Biochemist: Which surface of the target does the binder cover?

Structural biologist: The target is a SnoaL-like domain-containing protein from Bacteroidota. The binder, a nanobody, covers a patch where a helix leads into an acidic strand, along with the neighboring loops.

Biochemist: Here are the sequences, each numbered sequentially, with no antibody numbering scheme.

Target: MNTQQVANRLVELCRQGENMQALKELYAQDIVSKEMPGSPNEVTSGIDAVIKKSEDWYASVEEYHGGEISEPVVAENHFSCTMKMDCTFKEQGRMQIEEVCVYKVNDGKITEEQFFYSMPN

Starting nanobody: EVQLVESGGGVVQPGGSLRLSCAASGFTLSSRRMYWYRQAAGIERELIASIQFMNIAEYVDSVKGRFTISRDNSENTMYLQMNSLRAEDTGLYYCARRDRRETADDDDDDLEYFYWGQGTLVTVSS

Here is the predicted structure of the unmutated complex.
């Protein structure tokens, strides 16, 4: 799969609520996942750790009220999209989250991801 | 109005199986985390299982491997499949919805509240 095909498949799976399938199907074993600089979990390495991070995030949600993901924008071996979510979290209450997601593709697999967002503090 | 109705309880021998149901109305069950609790005589209700909106389930150690939570979104119903039942599983079983208050006019201890059903009784005896 080329970068455009990987990007389209990721967005398709996420719109179907198949986010865990996207990790299994599209992510490299040596994936590196990055949050905002300076965050406590800024870097997560390896597919098992990334799956665990995703599972913990879903476990923190009390209610999902809706969300959307943009069409991807592709340049050579990178693509990006935006994701919006309106969730009630078990510990933090209701929050609206919006982030830019950037992905690097190598040999038909996502090898890096990074999320960009503002903190309202 | 939010309502939860549990069913499927009964009397069963040790090692037996039961399937509990929780029919929900007044909300979409699939968009949120749902809980199973149980209460033995003289004990507070205890959480035993939950399922989150992406259908990932969590279990307490005492039921892990024996109980399975699931749901049927087309019927707005959640299930608890209970296998290899033991005498200590005897109790009143509740499904629950946990909500949080949006305004912080109370202390942090009062930010959440639950919707409960009436419960369904499970008795495991020889």
């Amino acid at each position: 799969m080329n970068t455009q095909q990987v990007a389209n498949r990721l967005v398709e799976l996420c719109r179907q609520g198949e986010n865990m399938q996207a990790l299994k199907e599209l992510y490299a074993q040596d994936i590196v996942s990055k949050e905002m600089p300076g965050s406590p979990n800024e870097v997560t390495s390896g597919i098992d750790a990334v799956i665990k991070k995703s599972e913990d995030w879903y476990a923190s949600v009390e209610e999902y009220h809706g969300g959307e993901i943009s069409e991807p924008v592709v340049a050579e071996n990178h693509f990006s999209c935006t994701m919006k979510m309106d969730c009630t979290f078990k510990e933090q209450g209701r929050m609206q989250i919006e982030e830019v997601c950037v992905y690097k593709v190598n040999d038909g697999k996502i090898t890096e991801e990074q999320f960009f967002y503002s903190m309202p503090n | 109005e939010v309502q939860l109705v549990e069913s499927g309880g009964g009397v069963v021998q040790p090692g037996g199986s039961l399937r509990l149901s929780c029919a929900a109305s007044g909300f979409t069950l699939s968009s949120r985390r749902m809980y199973w609790y149980r209460q033995a005589a003289g004990i507070e209700r205890e959480l035993i299982a939950s399922i989150q909106f992406m259908n990932i389930a969590e279990y307490v150690d005492s039921v892990k491997g024996r109980f399975t939570i699931s749901r049927d979104n087309s019927e707005n119903t959640m299930y608890l499949q209970m296998n290899s039942l033991r005498a200590e599983d005897t109790g009143l079983y509740y499904c629950a919805r946990r909500d949080r208050r949006e305004t912080a006019d109370d202390d942090d201890d009062d930010l959440e509240y639950f919707y409960w059903g009436q419960g369904t009784l499970v008795t495991v005896s020889s």

How should I read the comparisons?

Structural biologist: Each design is compared with the parent, meaning the best design so far. The structures and outcomes all come from a prediction model, and real binding may differ.

Biochemist: What happens with R to N at position 32, in the nanobody's CDR1?

Structural biologist: It is predicted to diminish binding. R32 forms salt bridges with target E62 and E63, which a short, neutral asparagine cannot do. That may be the cost, but the model cannot place this design reliably, so its contacts are unknown.

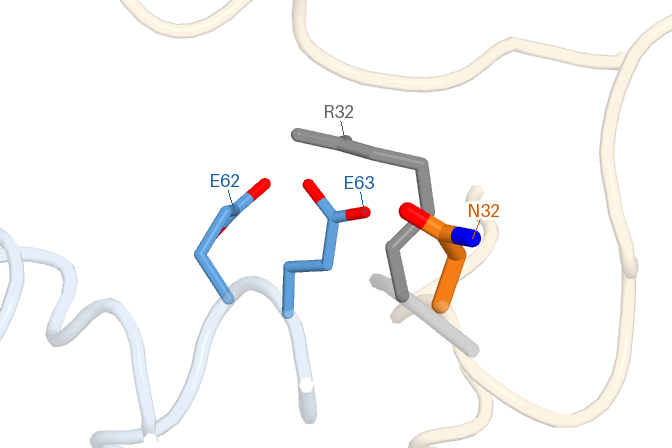
R to N at position 32, with the old side chain in gray, the new one in orange, and target E62 and E63 in blue. Each close-up shows one of several predicted models, with close polar atoms joined by dashes; the text follows the consensus of the predictions, so the two can differ.

Biochemist: And R to W at position 33, next door?

Structural biologist: That is strongly disfavored by the calculation. R33 lies against target A59, E62 and K90, hydrogen bonds to the A59 backbone, and pairs its own backbone with that of E62. No dependable arrangement emerges with tryptophan, whose rigid ring may be too bulky here.

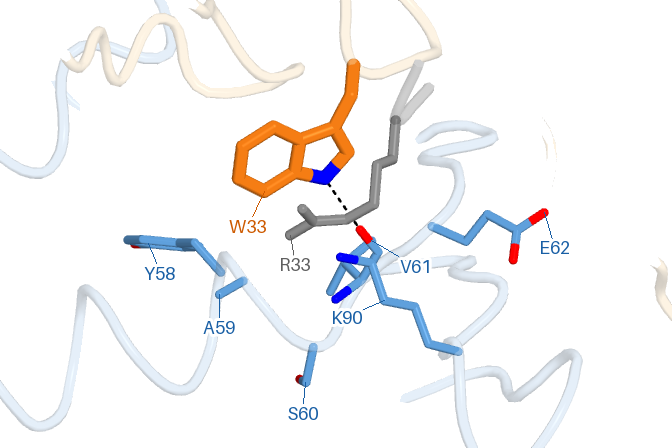
R to W at position 33, with target A59, V61, E62 and K90.

Biochemist: What about S to W at position 31, also in CDR1?

Structural biologist: It is predicted to be deleterious. S31 makes a backbone-to-backbone hydrogen bond with target Y64. Tryptophan might disturb that pairing, though the modelled complex is too uncertain to tell.

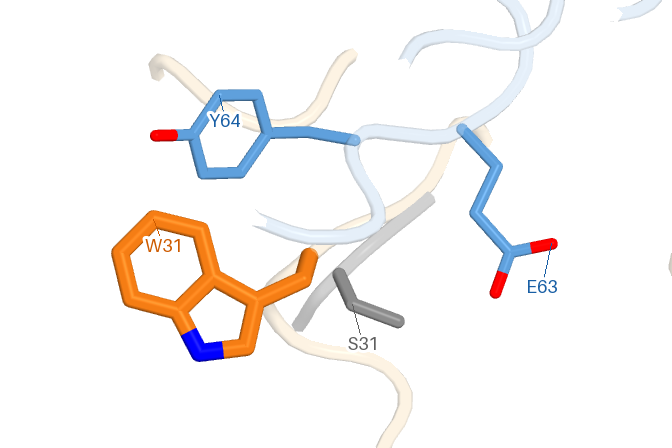
S to W at position 31, with target E63 and Y64.

Biochemist: And S to R at position 31?

Structural biologist: This change is predicted to be neutral, so S31 stays. Arginine keeps the backbone bond to target Y64 and adds no steady contact. A main-chain interaction can plausibly survive a new side chain, provided that side chain fits.

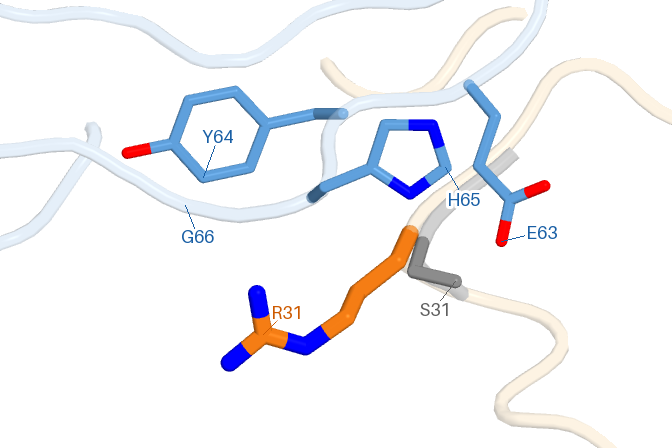
S to R at position 31, with target E63, Y64, H65 and G66.

Biochemist: In CDR2, what does M to Q at position 54 do?

Structural biologist: It is predicted to boost binding, and this design becomes the parent. Methionine rests against target G17, N19 and Y58. Glutamine keeps the Y58 contact while hydrogen bonding to N19 and the backbone of G17. It has a similar reach, and its amide seems better matched to these polar groups.

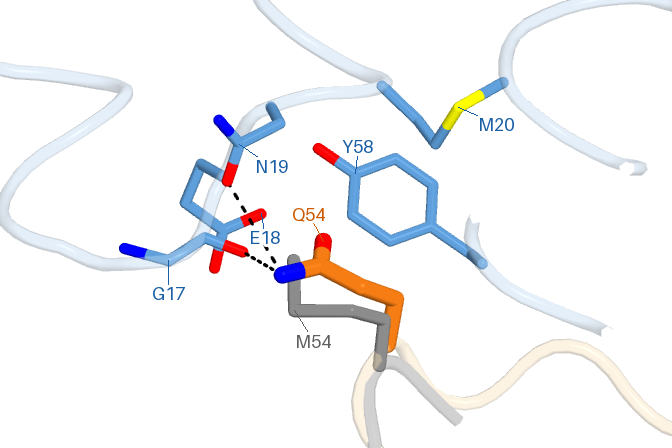
M to Q at position 54, with target G17, N19 and Y58.

Biochemist: How does R to P at position 100, in CDR3, fare?

Structural biologist: The calculation shows no clear preference, and R100 stays. Arginine touches target K90 and bonds to its backbone, whereas proline sits against target E62 and T88. Nearby, binder R98 loses its close packing with E62 and comes near the like charge of K90. The gains and losses may cancel.

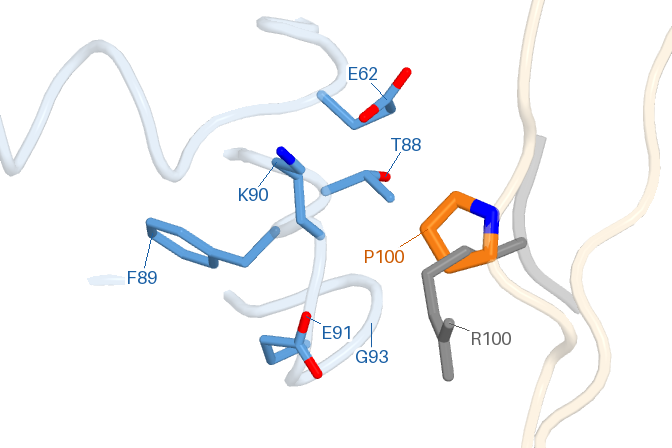
R to P at position 100, with target E62, T88 and K90.

Biochemist: Further along that loop, what about E to Y at position 102?

Structural biologist: It is predicted to diminish binding sharply. E102 has no steady contact with the target, and the tyrosine design cannot be positioned with confidence, so the contacts do not explain this result.

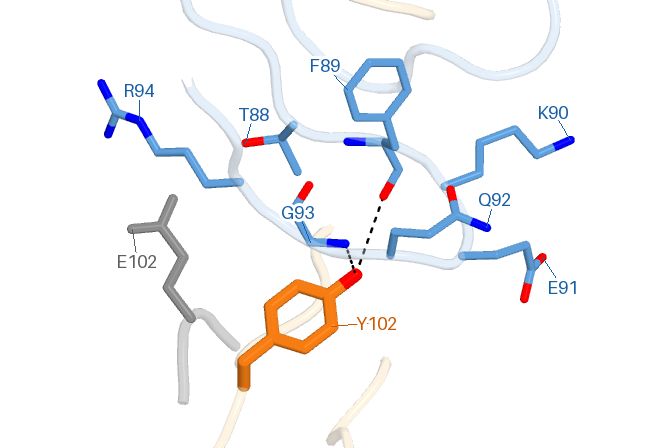
E to Y at position 102, with target residues T88 through R94.

Biochemist: And R to Y at position 100?

Structural biologist: The calculation disfavors it. Tyrosine, like arginine, touches target K90 and bonds to its backbone, but binder R98 loses its own hydrogen bond to that backbone. The cost may therefore lie in how the ring affects a neighbor.

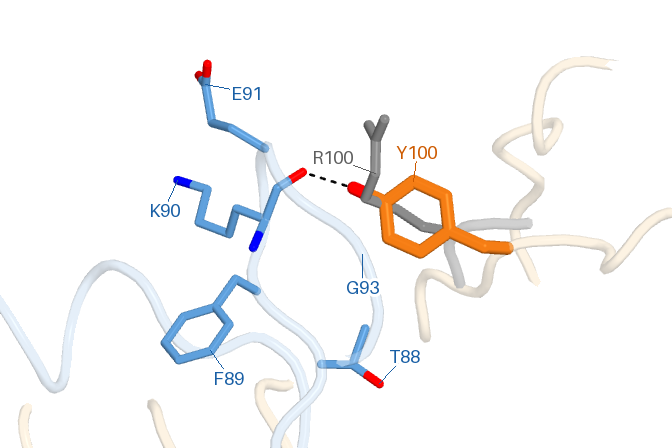
R to Y at position 100, with target F89, K90 and E91.

Biochemist: Back in CDR1, what comes of R to T at position 33?

Structural biologist: It is predicted to be beneficial, so T33 joins Q54 in the parent. Threonine keeps the backbone pairing with target E62 and the contact with K90, and bonds to the backbone of V61 in place of A59. Binder Q52 shifts from target Y58 to A59 and gains a hydrogen bond to K90. A small polar residue probably fits better, and it removes a positive charge from beside that lysine.

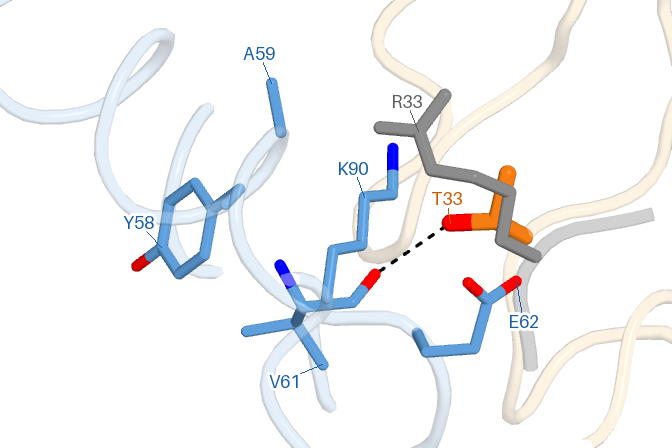
R to T at position 33, with target A59, V61, E62 and K90.

Biochemist: On this parent, what is the effect of R to P at position 100?

Structural biologist: Again it is predicted to be neutral, and it is not kept. Here arginine only grazes the target from F89 to G93, while proline settles against target E62 and T88, apparently an even trade.

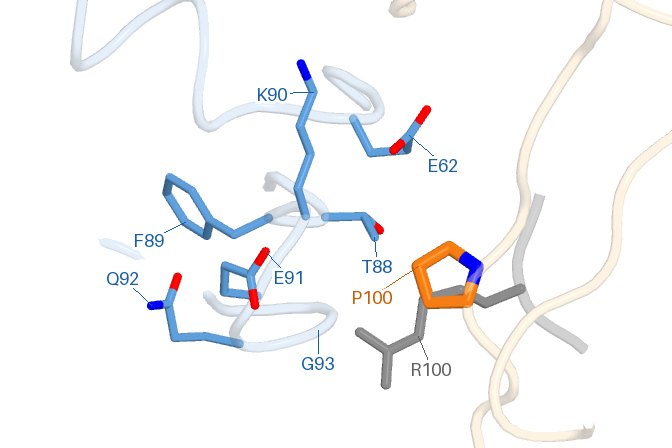
R to P at position 100, with target E62 and residues T88 through G93.

Biochemist: What about F to W at position 53, in CDR2?

Structural biologist: That is predicted to be deleterious. F53 nestles among target Y58, V61 and Y64. Tryptophan keeps those contacts, reaches target W57 and bonds to the Y58 backbone. However, binder Q52 returns to Y58 and gives up target A59 and K90. The larger ring may crowd the site despite its added contacts.

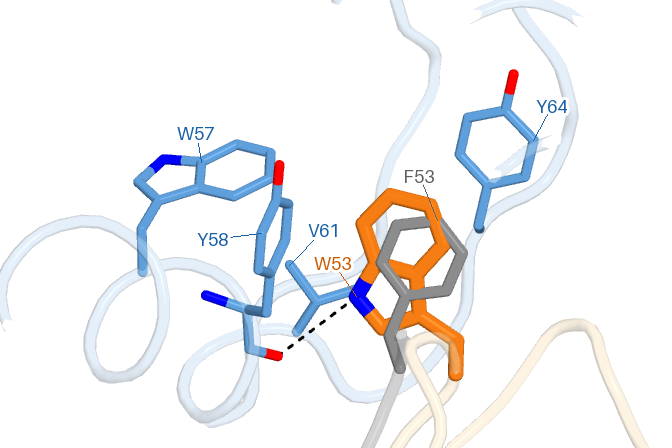
F to W at position 53, with target W57, Y58, V61 and Y64.

Biochemist: And F to I at position 53?

Structural biologist: This one is favored by the calculation, and I53 is carried forward with T33 and Q54. Isoleucine meets the same target residues, Y58, V61 and Y64. Binder Q54 gains a hydrogen bond to the backbone of target M20, while binder Q52 regains target Y58 and loses its bond to K90. A compact hydrophobic side chain may let the loop seat more closely.

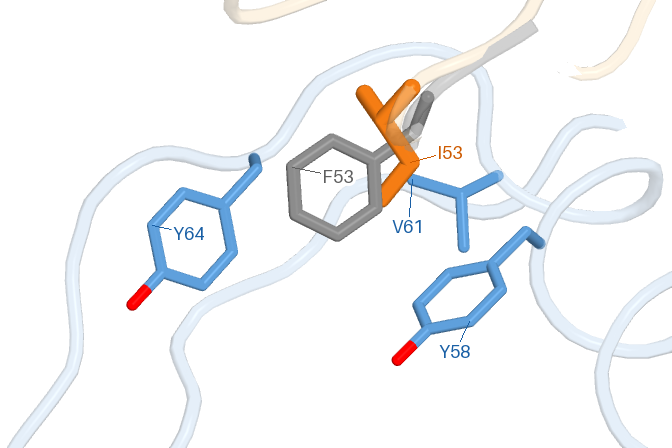
F to I at position 53, with target Y58, V61 and Y64.

Biochemist: How does I to Y at position 53 compare?

Structural biologist: It is predicted to diminish binding. Tyrosine touches the same target residues, but its neighbors revert: binder Q54 loses the bond to target M20, and binder Q52 trades target Y58 for K90. That fits the idea that aromatic rings are bulkier than this spot prefers.

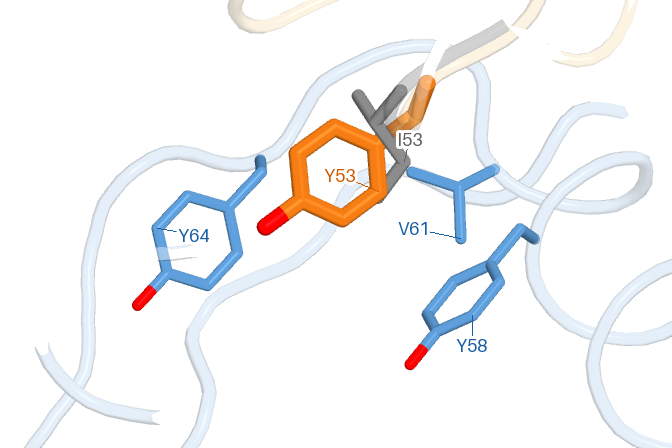
I to Y at position 53, with target Y58, V61 and Y64.

Biochemist: What does R to G at position 32 do?

Structural biologist: The calculation disfavors it. The salt bridges to target E62 and E63 disappear, and glycine hardly reaches either residue. Binder S31, R97 and R100 all pick up contacts with E63, including a salt bridge from R97, but these apparently do not compensate.

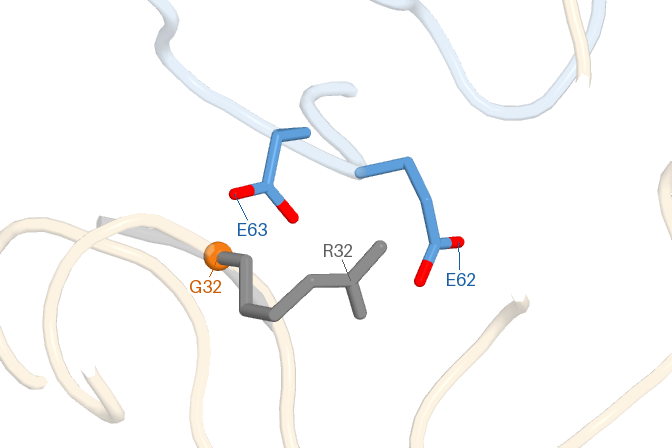
R to G at position 32, with target E62 and E63.

Biochemist: And R to A at position 32?

Structural biologist: It too is predicted to be deleterious. Alanine touches target E63 but cannot form arginine's salt bridges. Binder R97 again pairs with E63, while binder Y35 and Q52 lose their packing against target E62 and Y58, respectively. Together, the replacements suggest that this position needs a long, positive side chain.

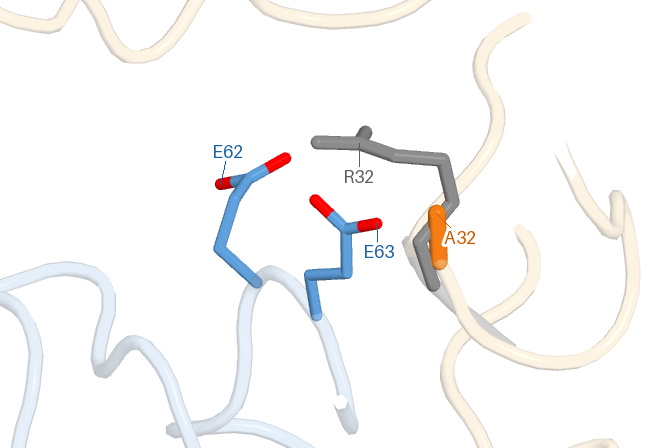
R to A at position 32, with target E62 and E63.

Biochemist: What about R to H at position 100?

Structural biologist: The predicted effect is neutral, so the parent stands. In it, R100 bonds to the backbone of target E91 and lies along Q92 and G93. Histidine instead hydrogen bonds to target E62 and rests against E62 and K90. This position seems to have several comparable ways of meeting the target.

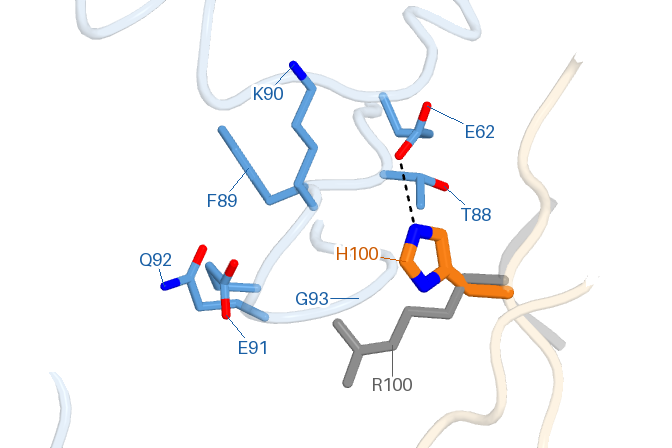
R to H at position 100, with target E62, K90, E91, Q92 and G93.

Biochemist: And Q to V at position 54?

Structural biologist: It is disfavored by the calculation. Q54 hydrogen bonds to the backbones of target G17, N19 and M20 and to the N19 side chain. Valine retains only the contact with target Y58, and binder I53 loses touch with target Y64. Valine probably lacks both the reach and the polarity for this site.

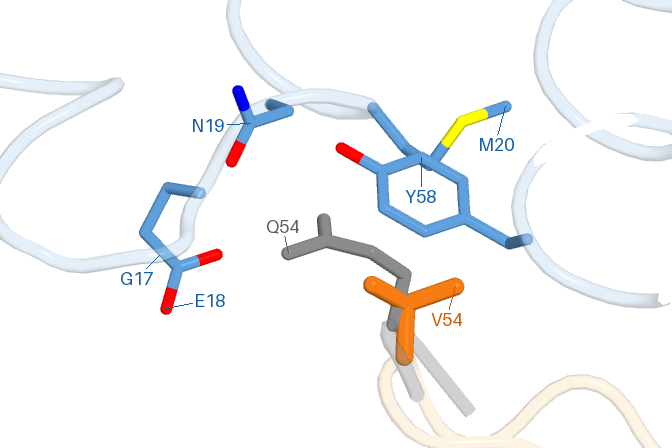
Q to V at position 54, with target G17, N19, M20 and Y58.

Biochemist: Which design comes out best overall?

Structural biologist: The one combining R to T at position 33, F to I at position 53 and M to Q at position 54. The calculation strongly favors it over the starting nanobody, and its interface is modelled with confidence.

Its sequence is: EVQLVESGGGVVQPGGSLRLSCAASGFTLSSRTMYWYRQAAGIERELIASIQIQNIAEYVDSVKGRFTISRDNSENTMYLQMNSLRAEDTGLYYCARRDRRETADDDDDDLEYFYWGQGTLVTVSS

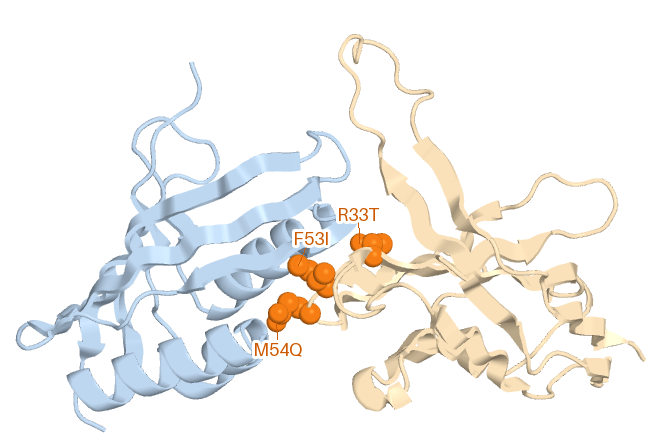
The whole final complex, with the target in pale blue, the binder in pale orange and the side chains that differ from the start as orange spheres.

Biochemist: So what does this target want from a binder?

Structural biologist: The predictions favor a CDR1 that pairs with the target's strand, through the backbones of binder positions 31 and 33. Around that pairing, binder R32 forms salt bridges with target E62 and E63, and binder Y35 and R98 also engage E62, though neither is varied here. Position 33 does best with small, polar threonine beside target K90.

In CDR2, they favor a compact hydrophobic residue at position 53, against target Y58, V61 and Y64, and a long amide at position 54 to hydrogen bond with target G17, N19 and M20. There is more freedom at position 31, which accepts serine or arginine, and at position 100, which accepts arginine, proline or histidine.

They argue against removing the binder's R32, and against tryptophan at 31 or 33, aromatic rings at 53, valine at 54 and tyrosine at 100 or 102.